The target is a B3 domain-containing protein from Linum tenue: MVVEEEEEREVAWTIRKVLTKSDTNDCSRLLIANDLARQHVFPYLTAEAAERVESGGCKAEGAADVVVWDVDTGSEHRLQFRRWNSTRGYVFNNEWTGGFVRRRELKEGDEVGLCFDGRRGRFVFSVLKRAAN

The starting binder is a nanobody: QVQLQESGGGLVQAGGSLRLSCAASGIEIGYNDLAWYRQTPGKQRERIAIIRDDGRIEYVDSVKGRFTISRDDAKNTMYLQMNSLIPEDTAVYYCNLAYDLGPGTINFWGRGTQVTVSS

A model of the two together, with the target as the first chain:
């Protein structure tokens, strides 16, 4: 008996987003919907980091440092996770533009995925689908 | 870039031995399932040996007692020792790393190395 398919990549991505214009321009952040952040980011922060994010607003101490491994390139990057103004959304920022948008040539309409790797204690990132050129 | 690169393939006479290596870069092999597959033309890839992340090892019957899978985490490399080779072992051999994310798995594959066993 031969196993025909071993690829299970599509089941891994708990956060999927089709990038918007503001995710790829000079806003320098990836916006994450409130429910996705609470379900798929907050559980993996320390209690202290989660409290900082909820209470800190736009101040420097209001962010959690996160490590993100880009599985497509095999490279590790550091971002910050913080509350985004009064809209109750959250963002990954601090090196989002340089570390991902410019490096990976991300554009509006590209779909990206993130999930947390509990064995290695870091998020994992991939470009799941490129927008048509 | 994540890469798996096989080496050690080639032409060998029946009864001979080969040792295949699979070097990983851009990813650490630790805490992952590691496997060797082989493929003959016109057939699907067959998993012939696996070492699980907990250390358990399984082989298909056709290679038991002849092939040994192993790993060296310090060198980030997996091995397949192939003894008592027979012409039926002729195939392209691929290494595989199954990266476990908990809810799902990402599979990485090498490009393959040819093993040819002549009678």
């Amino acid at each position: 008996m031969v196993v025909e398919e071993e690829e299970e990549r599509e089941v891994a991505w708990t956060i999927r987003k089709v990038l918007t214009k503001s995710d790829t321009n000079d806003c320098s952040r990836l916006l994450i919907a409130n429910d996705l952040a609470r379900q798929h980011v907050f559980p993996y922060l320390t209690a202290e980091a989660a409290e900082r994010v909820e209470s800190g607003g736009c101040k420097a101490e209001g962010a959690a440092d996160v490590v993100v491994w880009d599985v497509d390139t095999g490279s590790e990057h550091r971002l910050q996770f913080r509350r985004w103004n009064s809209t109750r959304g959250y963002v990954f920022n601090n090196e989002w533009t340089g570390g991902f948008v410019r490096r990976r040539e991300l554009k509006e309409g590209d779909e990206v995925g993130l999930c947390f790797d509990g064995r290695r204690g870091r998020f994992v990132f991939s470009v799941l689908k490129r927008a048509a050129n | 870039q994540v890469q798996l690169q096989e080496s050690g393939g080639g032409l060998v006479q029946a009864g001979g031995s080969l040792r295949l290596s699979c070097a990983a870069s851009g990813i650490e092999i630790g805490y992952n399932d590691l496997a060797w597959y082989r493929q003959t033309p016109g057939k699907q890839r067959e998993r012939i040996a696996i070492i699980r992340d907990d250390g358990r090892i399984e082989y298909v019957d056709s290679v038991k007692g002849r092939f040994t899978i192993s790993r060296d985490d310090a060198k980030n490399t997996m091995y397949l020792q192939m003894n008592s080779l027979i012409p039926e072992d002729t195939a392209v051999y691929y290494c595989n790393l199954a990266y476990d994310l908990g809810p799902g798995t990402i599979n990485f594959w090498g490009r393959g190395t040819q093993v040819t066993v002549s009678s």

The site combines a largely hydrophobic target patch (W13, W69, V71, C115, V124), a charged cluster (D117, R119, R120) and a glutamate-rich N-terminal stretch. The binder's CDR3 loop covers the patch with Y99, L101, I106 and F108. Numbering is sequential along each chain, rather than by an antibody scheme.

All structures and effects here are computed, not measured, with outcomes resting on a prediction model's interface score. Each trial makes swaps in the reference, the best binder so far.

## Trial 1

In CDR3, N107 grazes target E7 and E8, and F108 rests against target V71. What do N107→Q and F108→I do?

Result: The modelled interaction gets weaker, with no reliable placement of the binder. Isoleucine may cover V71 less well than a ring, but either swap could be responsible.

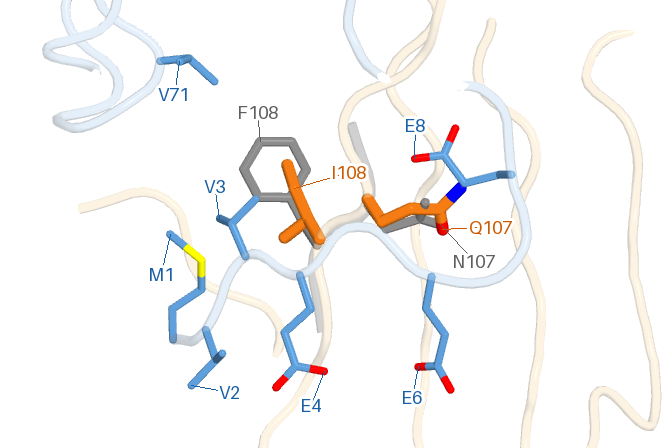
N107→Q and F108→I near target E6, E8 and V71, with old side chains gray, new ones orange and target residues blue. The close-ups each come from a single predicted structure, whose polar contacts are dashed; the text follows the consensus of the predictions, so the two can differ.

## Trial 2

What if N107→R alone puts a positive charge where asparagine skims target E7 and E8?

Result: The design is about level by the score, so the reference stays. R107 lies against target E6, and binder E46 meets target M1. No salt bridge appears, which may explain why the charge adds little.

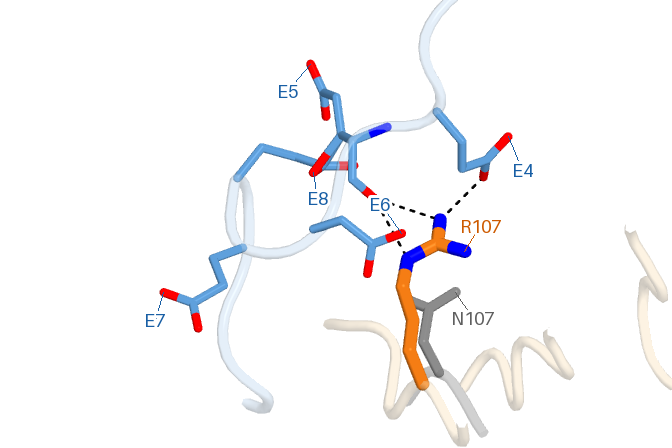
N107→R beside target E4 through E8.

## Trial 3

E28 in CDR1 has no lasting partner, while G104 in CDR3 brushes target V11 and A12. How do E28→R and G104→N fare?

Result: The variant is expected to be a weaker binder, and its position is uncertain. The loop may need glycine's flexibility, though the charge reversal could also matter.

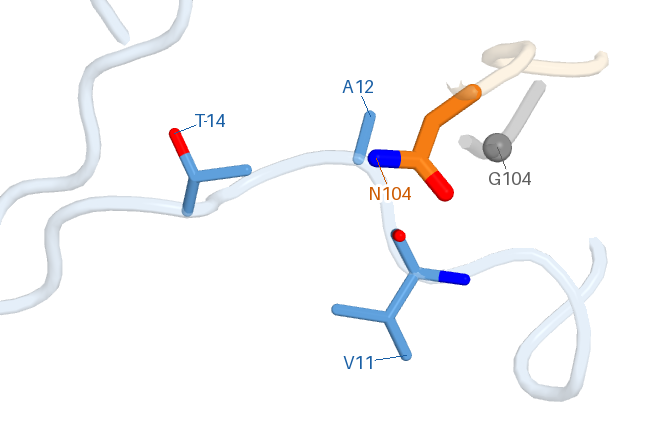
G104→N near target V11, A12 and T14.

## Trial 4

Binder L101 nestles against target C115, D117 and V124, and binder T105 shares a backbone hydrogen bond with target R9. What follows from L101→A and T105→V?

Result: The pair is inferior by the score and gives no trustworthy complex. Alanine probably leaves empty the space that leucine fills.

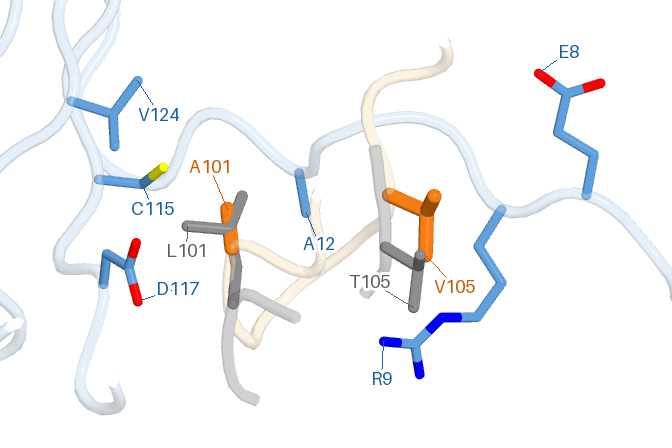
L101→A and T105→V with target R9, C115, D117 and V124.

## Trial 5

G26 in CDR1 lightly touches target W69 and G74, while D100 in CDR3 forms a salt bridge with target R119. Where do G26→K and D100→E lead?

Result: The modelled interaction gets stronger, and both swaps enter the reference. K26 grazes target W69, T73 and G74. E100 trades the salt bridge for slight contact with target D117 and R120, and binder Q1 loses its backbone bond to target T73. These contacts do not explain the gain.

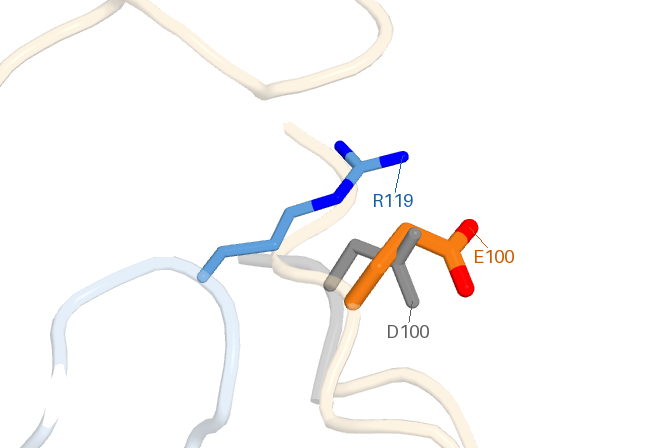
D100→E beside target R119.

## Trial 6

Binder G104 now skims target V11, and binder F108 still leans on target V71. What happens with G104→N and F108→L?

Result: A far weaker binder is expected, with no dependable pose. Both positions have figured in earlier losses, suggesting that the glycine, the ring or both matter.

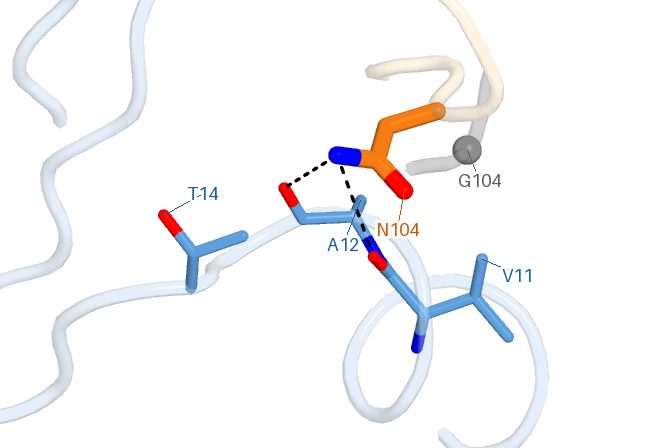
G104→N alongside target V11, A12 and T14.

## Trial 7

Binder K26, E100 and N107 make only glancing contacts, near target G74, D117 and E8 respectively, while N32 in CDR1 hydrogen-bonds to target R120. What if the reversions K26→G and E100→D accompany N32→D and N107→Q?

Result: The combination is far inferior by the score and cannot be placed reliably. Undoing trial 5 plausibly costs something, but the other swaps' shares are unknown.

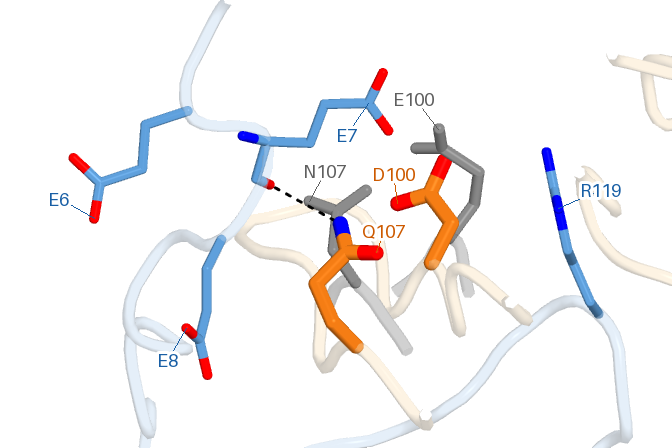
N107→Q and E100→D with target E6, E7, E8 and R119.

## Trial 8

Binder Y99 presses against target W69, D117 and R120 and hydrogen-bonds to D117. Binder P103 brushes target V11 and A12. How do Y99→F and P103→I compare?

Result: The modelled interaction gets much weaker, leaving the geometry unresolved. Phenylalanine lacks the hydroxyl that can bond to D117, a likely cost, though removing proline may also loosen the loop.

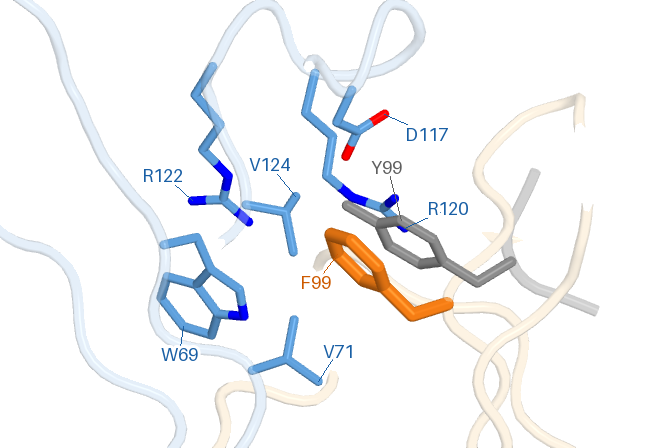
Y99→F among target W69, D117, R120 and R122.

## Trial 9

Binder T105 now just grazes target E8 and V11, while binder F108 sits on target V71. What comes of T105→S with F108→I?

Result: This design is expected to bind more weakly, and no clear pose emerges. Loss of the ring is the feature it shares with trials 1 and 6.

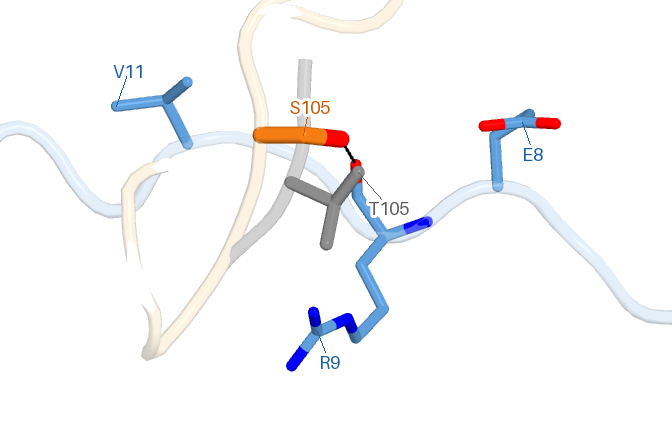
T105→S near target E8, R9 and V11.

## Trial 10

Binder L101 still fits against target C115, D117 and V124, with binder T105 skimming target E8 and V11. How do L101→A and T105→V behave in this reference?

Result: They are again inferior by the score, with uncertain placement. The repeat supports a need for bulk at 101, although valine's part is never separated.

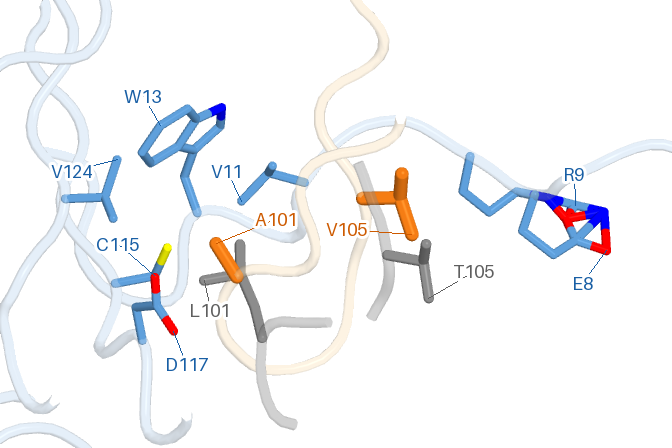
L101→A and T105→V near target E8, V11, C115 and V124.

## Trial 11

Binder K26 lightly meets target W69, T73 and G74, and binder F108 covers target V71. What if K26→F adds a ring while F108→V removes one?

Result: The modelled interaction becomes far weaker, without a credible pose. Valine may be too short to cover V71, and any benefit from F26 fails to compensate.

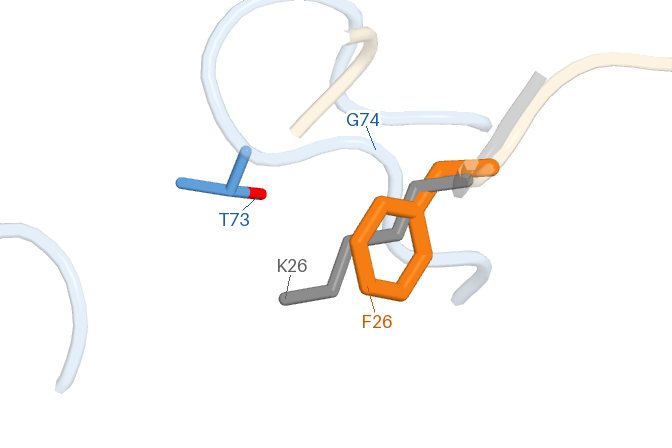
K26→F near target T73 and G74, with the variant laid onto the reference's pose.

## Trial 12

D53 in CDR2 forms a salt bridge with target R119, and I106 in CDR3 lies against target W13 and V71. What do D53→W and I106→A bring?

Result: The variant is expected to be a much weaker binder, and its contacts cannot be read with confidence. Losing a charge pair, hydrophobic bulk or both could account for this.

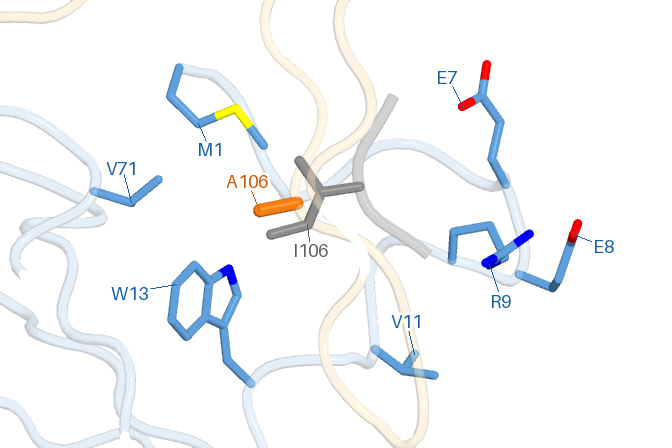
I106→A near target V11, W13 and V71.

## Trial 13

Binder T105 brushes target E8 and V11, and binder N107 brushes target E6 and E8. What is the effect of T105→D with N107→R?

Result: The pair is superior by the score and joins the reference. D105 makes a backbone hydrogen bond and a salt bridge with target R9. R107 bonds to the backbone of target E7 and rests on E8. Binder E100 gains a salt bridge with target R119, and binder L101 reaches target W13. Since N107→R alone changes little in trial 2, the aspartate or the combination probably supplies the gain.

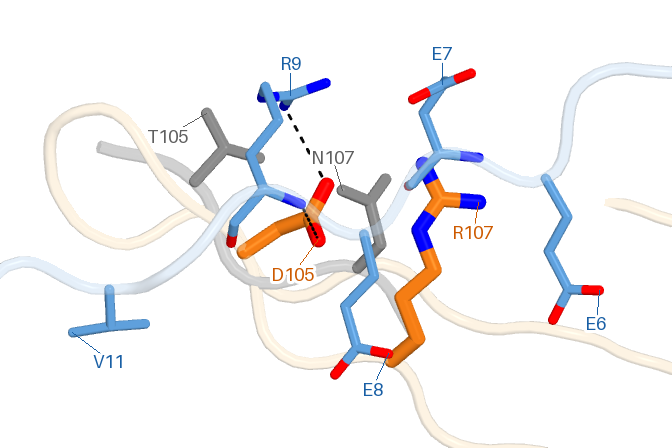
T105→D and N107→R along target E6, E7, E8 and R9.

## Trial 14

Binder Y99 lies against target W69 and R120 and hydrogen-bonds to D117 and R122. Binder G104 skims target R9, E10 and V11. What about Y99→V and G104→I?

Result: The modelled interaction gets far weaker, and the pose is unreliable. Valine offers neither ring nor hydroxyl, and isoleucine may crowd the loop.

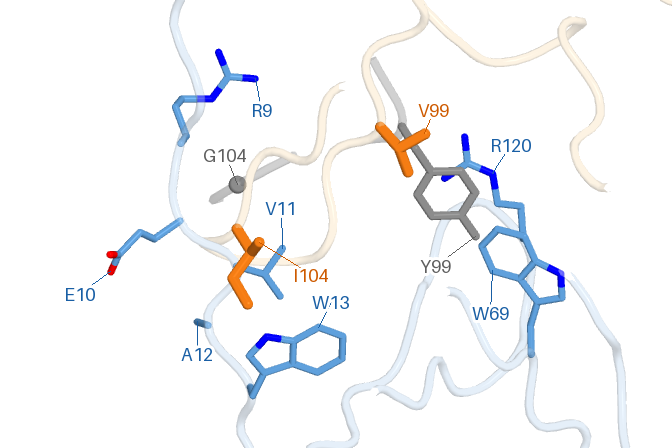
Y99→V and G104→I near target V11, W69 and R120, with the variant laid onto the reference's pose.

## Trial 15

A98, at the base of CDR3, has no consistent target contact. What does A98→R change?

Result: A stronger binder is expected, and the swap is kept. R98 lies against target E6, while framework residues R47 and D61 gain contacts with target E5 and M1 respectively. A long, positive side chain likely suits this acidic stretch.

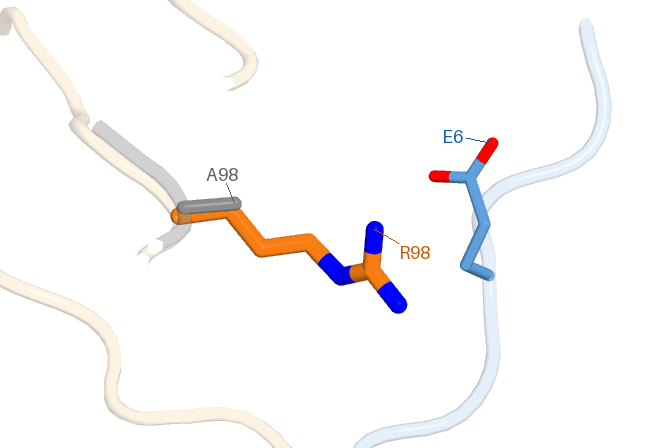
A98→R beside target E6.

## Trial 16

In CDR1, G30 grazes target R120 and N32 hydrogen-bonds to it. R56 in CDR2 has no regular partner, and P103 in CDR3 rests on target A12. How do G30→K, N32→D, R56→T and P103→T fare?

Result: The modelled interaction gets stronger, and all four are kept. D32 forms a salt bridge with target R120, T103 brushes target R9 and A12, and K30 and T56 hold no lasting contact. Binder Y31 now leans on R120, while some hydrogen bonds shift elsewhere. The new charge pair is a plausible contributor, but N32→D also appears in trial 7's loss and is never tested alone.

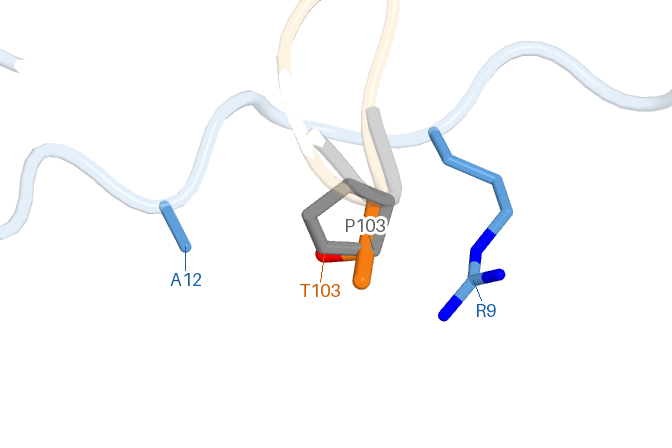
P103→T near target R9 and A12.

## What this target wants

The best design, from trial 16, has a confidently predicted interface and is far superior to the start by the score: QVQLQESGGGLVQAGGSLRLSCAASKIEIKYDDLAWYRQTPGKQRERIAIIRDDGTIEYVDSVKGRFTISRDDAKNTMYLQMNSLIPEDTAVYYCNLRYELGTGDIRFWGRGTQVTVSS

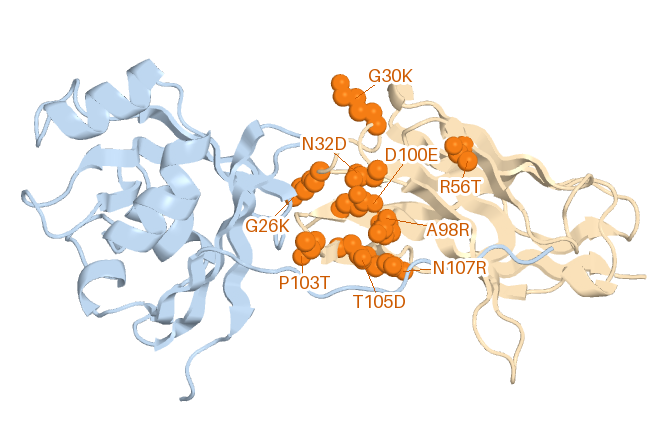
The final complex, with the target pale blue, the binder pale orange and side chains changed from the start as orange spheres.

The predictions favor a hydrophobic CDR3 core: tyrosine at 99 to meet target W69 and D117, leucine at 101 against target C115 and V124, and isoleucine at 106 against target V71. They also favor keeping binder G104 and F108, although F108 is not among the final design's main contacts.

Around that core, they favor complementary charge. Acidic binder residues at 32, 53 and 100 pair with target R120 or R119, and aspartate at 105 holds the backbone of target R9. Binder arginines at 47, 52, 98 and 107 line the target's glutamate stretch, with A98→R the only gain traced to a single swap.

The predictions argue against shrinking the core side chains, removing the tyrosine hydroxyl or enlarging G104. Every such variant scores lower, though always with another swap alongside.